Q: How can a binder grip a largely helical surface where leucine, isoleucine and methionine lie among charged and polar side chains? The target is a bacterial PTS EIIA type-4 domain-containing protein, and the binder is a nanobody.

Target: MVTGGLVVTHGKLGEVLVHEVEHLIGRQDSFKSLSTLGMSAGEITEKVHNLIGNDQYIVFTDTPGTSPTIRSYAAIQNDQAVVSGVNIGMLLSFIMNRETIDFRELTERMVRDGRRCVEVKWSRNQQEI

Starting nanobody: QVQLVESGGGLVQPGGRLRLSCAASGFTFPIGFMQWYRQSPGTERELVAAIIGKIGFTDYGDSVKGRFTISRDNAKTTVYLEMNSLKPEDTATYYCSAFSNRKRYWGRGTQVTVSS

Co-folded model of the target and the binder:
Amino acid sequence: MVTGGLVVTHGKLGEVLVHEVEHLIGRQDSFKSLSTLGMSAGEITEKVHNLIGNDQYIVFTDTPGTSPTIRSYAAIQNDQAVVSGVNIGMLLSFIMNRETIDFRELTERMVRDGRRCVEVKWSRNQQEI
Amino acid sequence: QVQLVESGGGLVQPGGRLRLSCAASGFTFPIGFMQWYRQSPGTERELVAAIIGKIGFTDYGDSVKGRFTISRDNAKTTVYLEMNSLKPEDTATYYCSAFSNRKRYWGRGTQVTVSS
């Protein structure tokens, strides 16, 4: 059984992320996006619920506290989770691992991997010639 | 016909090293990513390493990070696992996996035994 993924964002970010992941690693079943643009809070929750049904699903959102996050959280049931702070590293981790790692461990791993993809590198000090 | 053939397993002493190879053939669609998994008797299959060949992205299981290195020969769709500082806990059957066109494929595995 493969865990599904739904990327819910205010604009087209989710659509672009799904497209770029699929460009890198090929088409993926049960991996979709939803733009909340033009939707009420109730419409978002209803649409998310309908898209994920009763299946094992992770709903990815942009940032905590935004409408996509809050309304998606209102839609989830057993064996479903919302993960905010989506980035391409998180989604790649999700896809590569969702067939072989159980649901709870998958959520923990992809969050950890998503965080590892966020780093800063400063210019080197070029005092030496 | 799609095939994944692992090789390079064997018996090695603790602290030793091995290099596993996985040769992929018969794929009609691009391979999206390749992975190494391992399994000991009575345990669940464990992710060891992953690579997305198109961009060179790599990832590792916690227990092997810093000791193992995954790589790919772009010309031949062969994936390698360089295993250094081997421990008895690394004893397992190592499986190659490839994902292509919405489907995951598995090799038959190669045995690695680390024993003093």
């Amino acid at each position: 059984m493969v865990t599904g993924g739904l990327v819910v964002t205010h604009g087209k970010l989710g659509e672009v992320l799904v497209h770029e992941v699929e460009h890198l690693i090929g088409r993926q079943d049960s991996f979709k996006s939803l733009s909340t643009l033009g939707m009420s809070a109730g419409e978002i929750t209803e649409k998310v619920h309908n898209l994920i049904g009763n299946d094992q699903y992770i709903v990815f959102t942009d940032t905590p506290g935004t409408s996509p996050t809050i309304r998606s959280y209102a839609a989830i049931q057993n064996d479903q989770a919302v993960v905010s702070g989506v980035n391409i590293g998180m989604l790649l981790s999700f896809i590569m691992n969702r067939e072989t790692i159980d649901f709870r461990e998958l959520t923990e791993r992809m969050v950890r991997d998503g965080r590892r993809c966020v780093e800063v590198k400063w210019s080197r000090n070029q005092q030496e010639i | 016909q799609v095939q994944l053939v692992e090789s390079g397993g064997g018996l090695v002493q603790p602290g030793g090293r091995l290099r596993l190879s996985c040769a992929a053939s018969g794929f009609t669609f691009p391979i999206g990513f390749m992975q190494w998994y391992r399994q000991s008797p009575g345990t669940e299959r464990e992710l060891v390493a992953a690579i997305i060949g198109k961009i060179g992205f790599t990832d590792y299981g916690d227990s092997v990070k810093g000791r193992f290195t995954i790589s790919r020969d772009n010309a031949k769709t062969t994936v390698y696992l360089e295993m250094n500082s081997l421990k008895p806990e690394d004893t397992a059957t190592y499986y190659c996996s490839a994902f292509s066109n919405r489907k995951r494929y598995w090799g038959r595995g190669t045995q690695v035994t680390v024993s003093s």

A: It has to cover the hydrophobic patch, the target's L24, I25, L92 and M96, while giving buried polar groups partners to replace water. Numbering is sequential along each chain, not by an antibody scheme. Every structure and binding change here is a computed prediction, unconfirmed by measurement.

Q: What does G32N, in the binder's CDR1, do?

A: It is expected to reduce affinity. G32 only grazes the target's L24 and I25, and with asparagine no reliable binding arrangement emerges. There may be little room for the amide.

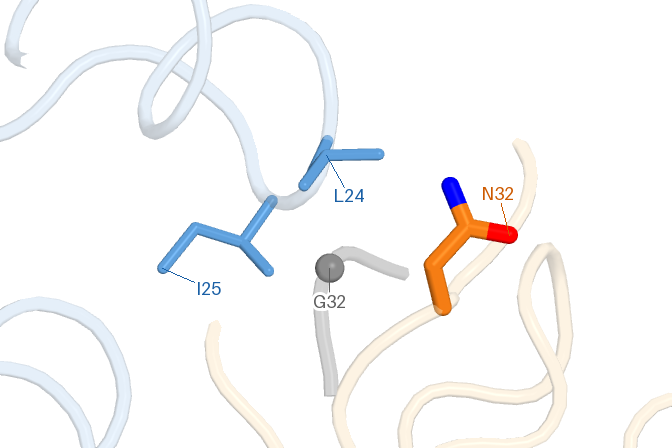
G32N overlaid on the parent's pose near L24 and I25, with the old side chain gray, the new one orange and target residues blue. The close-ups each come from a single predicted structure, whose polar contacts are dashed; the text counts only contacts that most of the models share.

Q: And G32K?

A: This too is expected to reduce affinity, and the complex cannot be modelled with confidence. A long, charged side chain probably sits badly beside the target's L24 and I25.

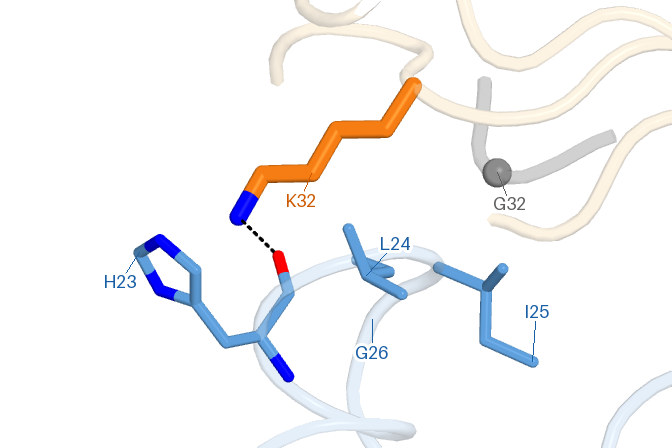
G32K with target residues H23, L24, I25 and G26.

Q: What about G32S?

A: Affinity is expected to stay about the same. Serine rests against the target's I25 and hydrogen-bonds to its backbone. The binder's R104 gains contact with T100, but its F33 loses I25 and its F99 loses Q28, so the changes may cancel. The parent sequence keeps glycine.

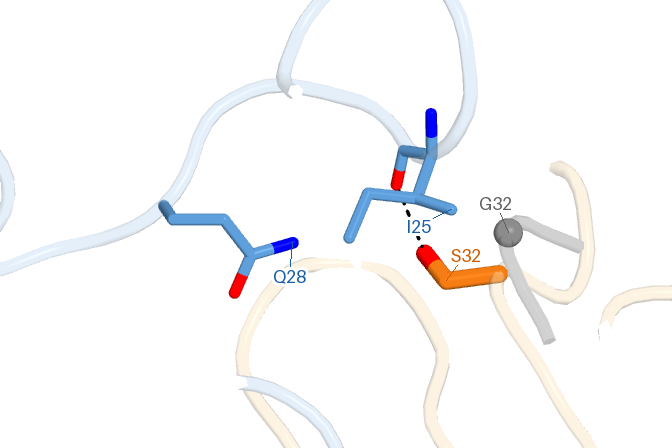
G32S with target residues I25 and Q28.

Q: How does I52F, in CDR2, fare?

A: It is expected to reduce affinity sharply. I52 nestles among the target's I25, L92 and M96, whereas the phenylalanine candidate has no trustworthy pose. Both residues are hydrophobic, so the ring's bulk is the likely trouble.

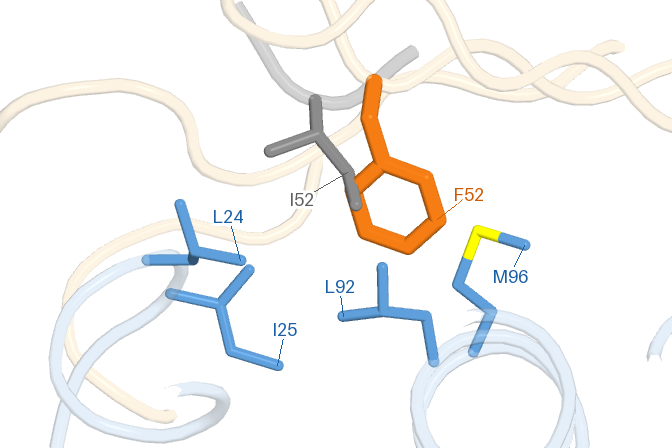
I52F with target residues L24, I25, L92 and M96.

Q: What about I52V together with G56D?

A: The pair is expected to enhance affinity, and becomes the parent sequence. Valine keeps the target's I25 and M96 but gives up L92, while the binder's F57 now reaches L92 and G89. Position 56 has no lasting target contact before or after. The loop may settle better around valine, but neither substitution can be credited alone.

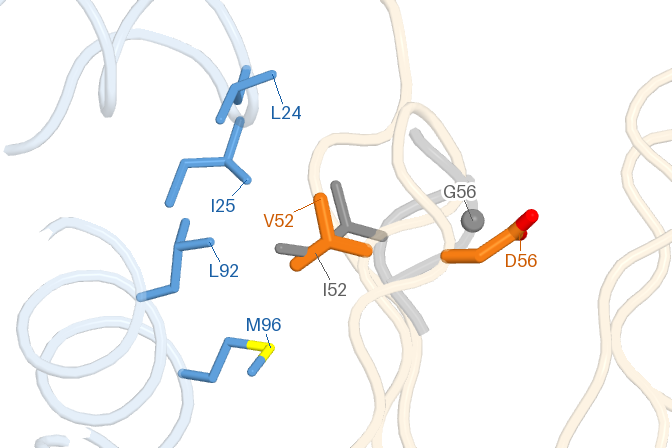
I52V and G56D with target residues L24, I25, L92 and M96.

Q: What follows from A50G, also in CDR2?

A: It is expected to enhance affinity and is carried forward. Alanine lay against the target's M96, which glycine only brushes. However, the binder's Q35 gains a hydrogen bond to N97, and its R104 meets T100. Removing the methyl group may let these neighbours approach more closely.

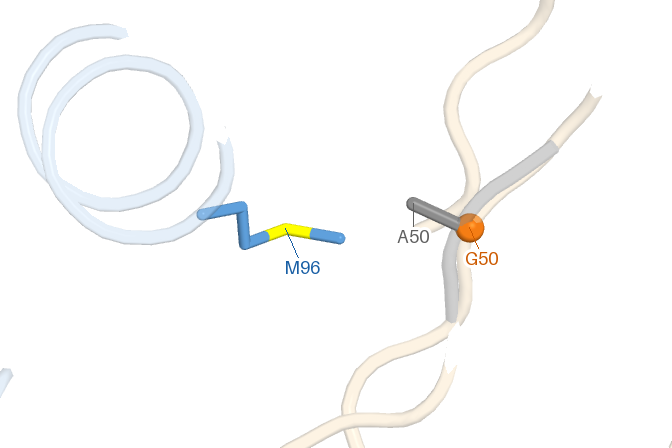
A50G with target residue M96.

Q: And F33R, in CDR1?

A: This substitution is expected to reduce affinity greatly. F33 covers the target's I25 and M96, and no dependable complex is predicted with arginine. Burying a charge against those nonpolar side chains would plausibly be costly.

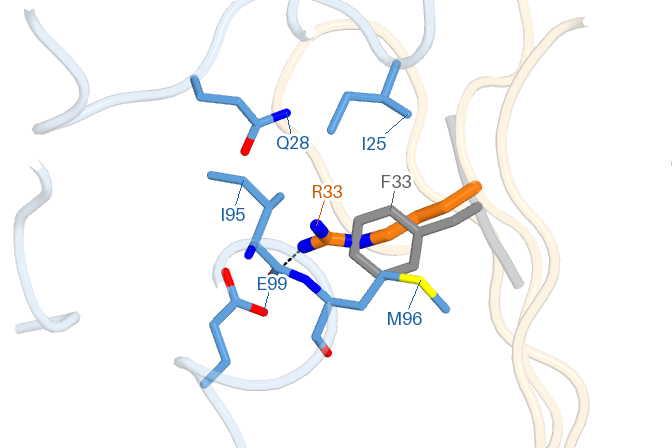
F33R with target residues I25, Q28, I95, M96 and E99.

Q: Does K54R, in CDR2, matter?

A: It is expected to leave affinity essentially unchanged, so lysine stays. Both residues hydrogen-bond to the backbone of the target's H23 and lean on L24, a role suited to a long chain with a donor at its tip.

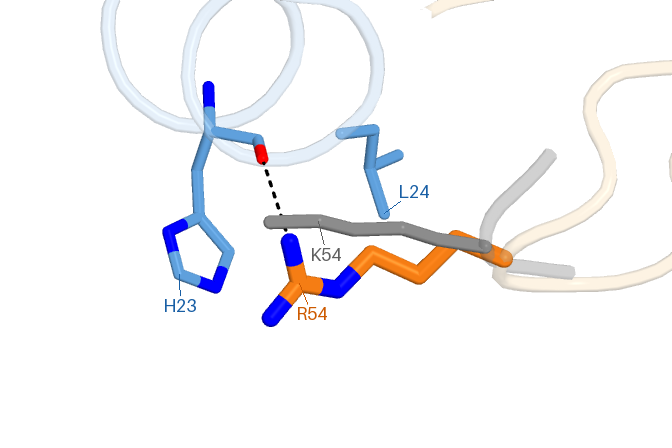
K54R with target residues H23 and L24.

Q: What about I55M, next door?

A: Methionine is expected to reduce affinity. It touches the target's L24 as isoleucine did, but the binder's F33 loses contact with I25. The stiffer, branched isoleucine may support the surrounding fit better.

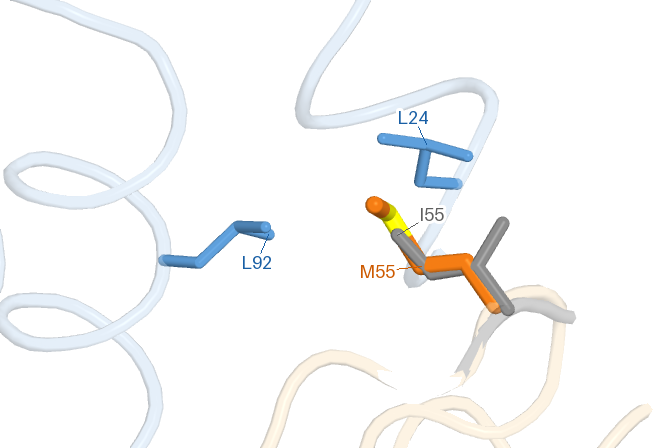
I55M with target residues L24 and L92.

Q: And G53M, in the same loop?

A: This candidate is expected to enhance affinity and becomes the parent sequence. Neither residue makes steady contact with the target, and the binder's R104 loses its contact with T100, so the contacts do not explain the gain.

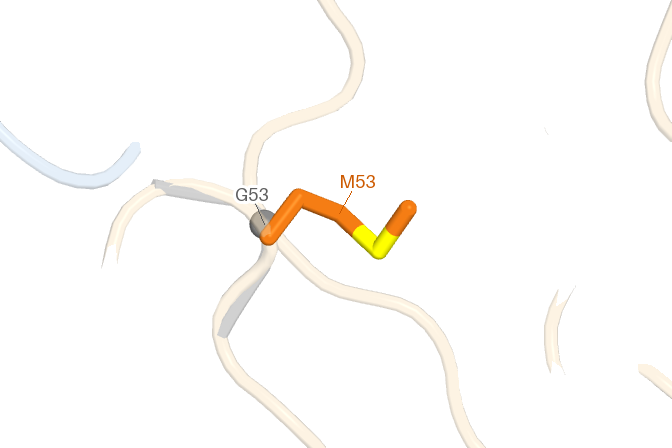
G53M, with no target residue near enough to be drawn.

Q: What happens with D59Y, in CDR2?

A: It is expected to reduce affinity by a wide margin. D59 hydrogen-bonds to the target's N97 and forms a salt bridge with R109, despite the like-charged D113 nearby. Tyrosine trades those bonds for packing against M96 and N97, and the binder's F57 loses M96. The carboxylate seems worth more here than added surface.

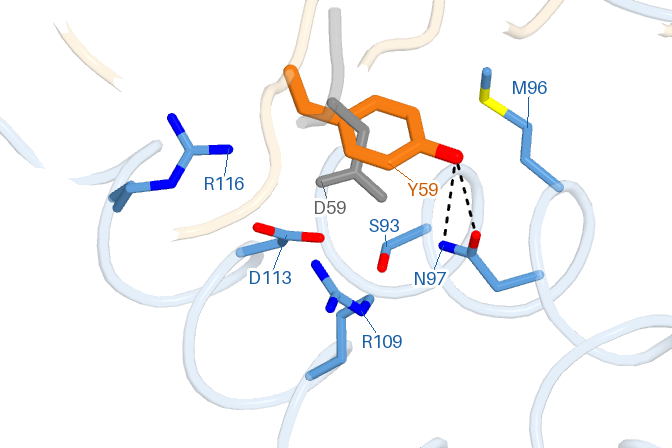
D59Y with target residues S93, M96, N97, R109, D113 and R116.

Q: How about R104V, in CDR3?

A: Valine is expected to reduce affinity. Arginine donates a hydrogen bond to the backbone of the target's M96 and pairs with E99; short, uncharged valine can do neither and only skims E99. The binder's Q35 also loses its bond to N97, and V52 loses a contact it had regained with L92.

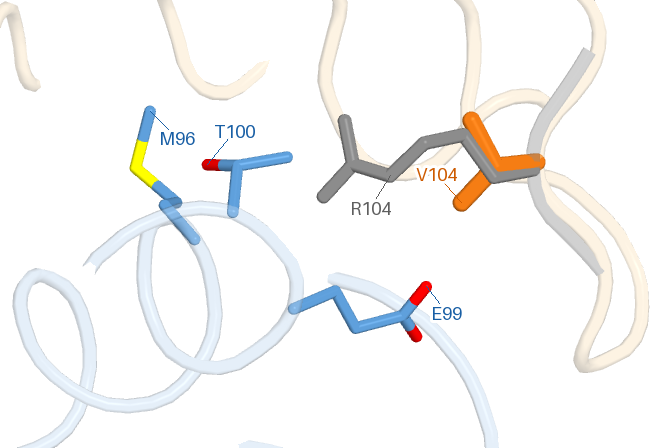
R104V with target residues M96, E99 and T100.

Q: What does F57M do in CDR2?

A: That substitution is expected to reduce affinity. The ring spans the target's G89, L92, M96 and C117, while methionine keeps only G89 and L92, suggesting that a broad face matters. The binder's K65 also comes near the like-charged R116.

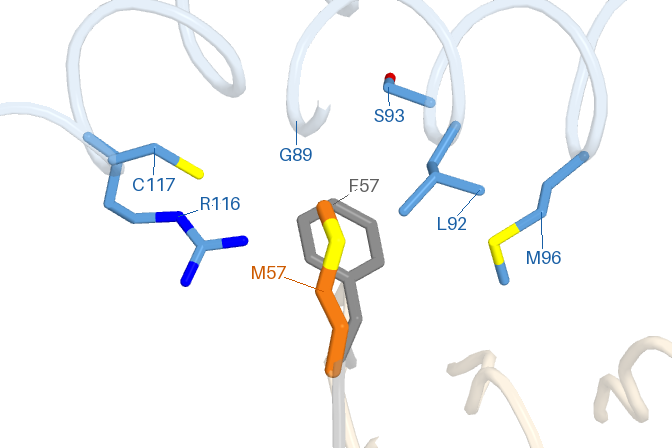
F57M with target residues G89, L92, S93, M96, R116 and C117.

Q: What about Q35F in CDR1 with F99Y in CDR3?

A: Together they are expected to reduce affinity severely. Q35 hydrogen-bonds to the target's N97 and M96 backbone, whereas phenylalanine merely rests on M96. Position 99 stays against Q28. The binder's F33 gains I95, but its R104 loses the bond to M96 and its K65 nears the like-charged R112. The lost hydrogen bonds are suspects, though this candidate cannot separate the substitutions.

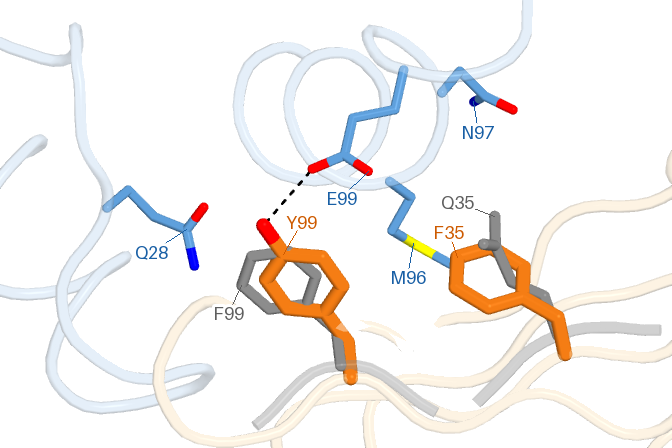
Q35F and F99Y with target residues Q28, M96, N97 and E99.

Q: And F99Y alone?

A: Affinity is expected to hold roughly steady, and the parent sequence keeps phenylalanine. Tyrosine retains contact with the target's Q28 and adds a hydrogen bond to it, perhaps no better than one to water. This points to Q35F as the main cause of the pair's predicted loss.

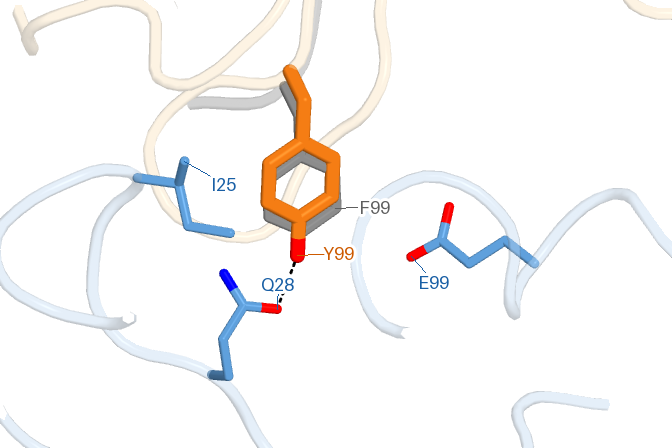
F99Y with target residues I25, Q28 and E99.

Q: What does F33Y do?

A: It is expected to reduce affinity. The ring still covers the target's I25 and M96, but the binder's Q35 loses its hydrogen bond to N97, and R104 its bond to the M96 backbone. The hydroxyl may disturb these neighbours; as with arginine, polarity seems unwelcome here.

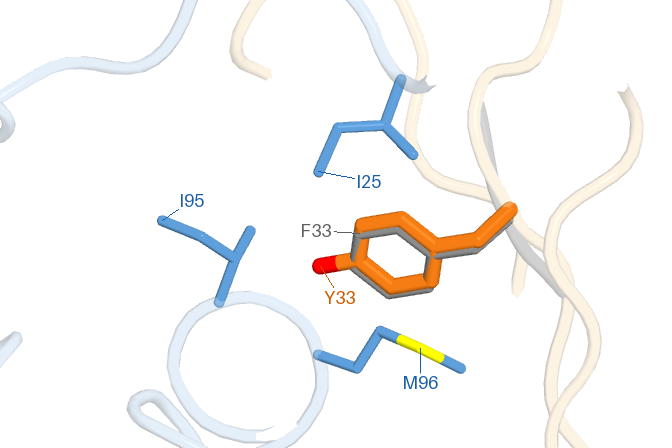
F33Y with target residues I25, I95 and M96.

Q: And R102K, in CDR3?

A: Little change in affinity is expected, so arginine stays. Lysine keeps the salt bridge to the target's D29 and the contact with R27, adds packing against D29, and avoids the close approach of like charges with R27. Either positive residue appears to serve.

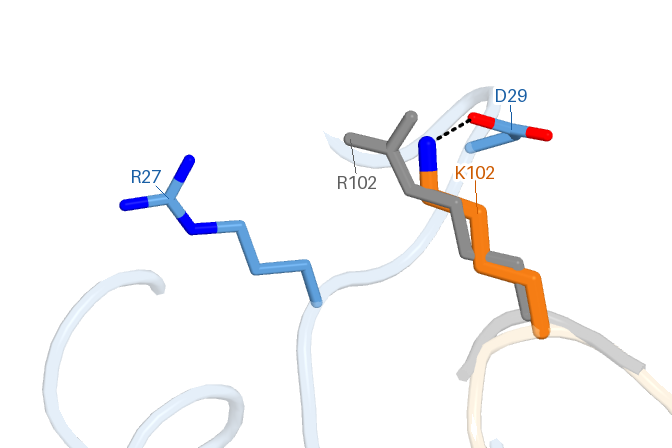
R102K with target residues R27 and D29.

Q: Which design comes out best overall?

A: The one carrying A50G, I52V, G53M and G56D. It is expected to enhance affinity greatly over the starting nanobody, and its interface is modelled with confidence.

Final nanobody: QVQLVESGGGLVQPGGRLRLSCAASGFTFPIGFMQWYRQSPGTERELVAGIVMKIDFTDYGDSVKGRFTISRDNAKTTVYLEMNSLKPEDTATYYCSAFSNRKRYWGRGTQVTVSS

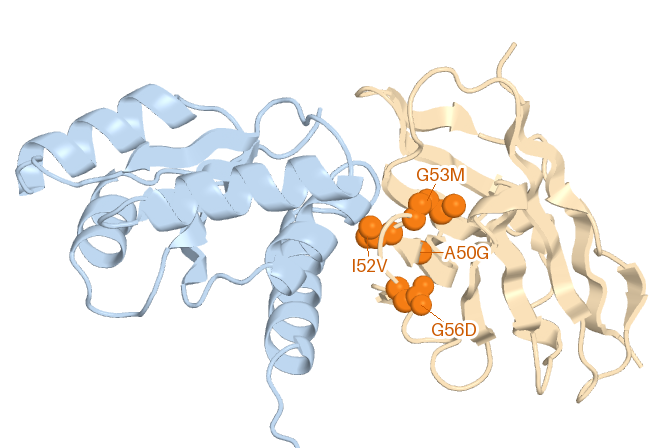
The final complex, with the target pale blue, the binder pale orange and side chains that differ from the start as orange spheres.

Q: What does this target want from a binder?

A: The predictions favor a closely fitted hydrophobic cover over the target's L24, I25, L92 and M96: phenylalanine at binder positions 33 and 57, isoleucine at 55, and a compact branched residue at 52. They favor glycine at 50, and glycine or serine at 32. M53 and D56 belong to the best design without an evident contact role.

Around that core, they favor matched polar partners: the binder's Q35 for the target's N97 and M96 backbone, D59 for N97 and R109, and R104 for E99 and the M96 backbone. Lysine or arginine suits 54 and 102, and phenylalanine or tyrosine suits 99. The framework contacts, binder Y37 with T100, Y60 with R109 and D62 with R112, persist but are untested.

The predictions disfavor extra bulk at 32 or 52, charge or a hydroxyl at 33, methionine at 55 or 57, and trading the polar groups at 35, 59 or 104 for hydrophobic surface.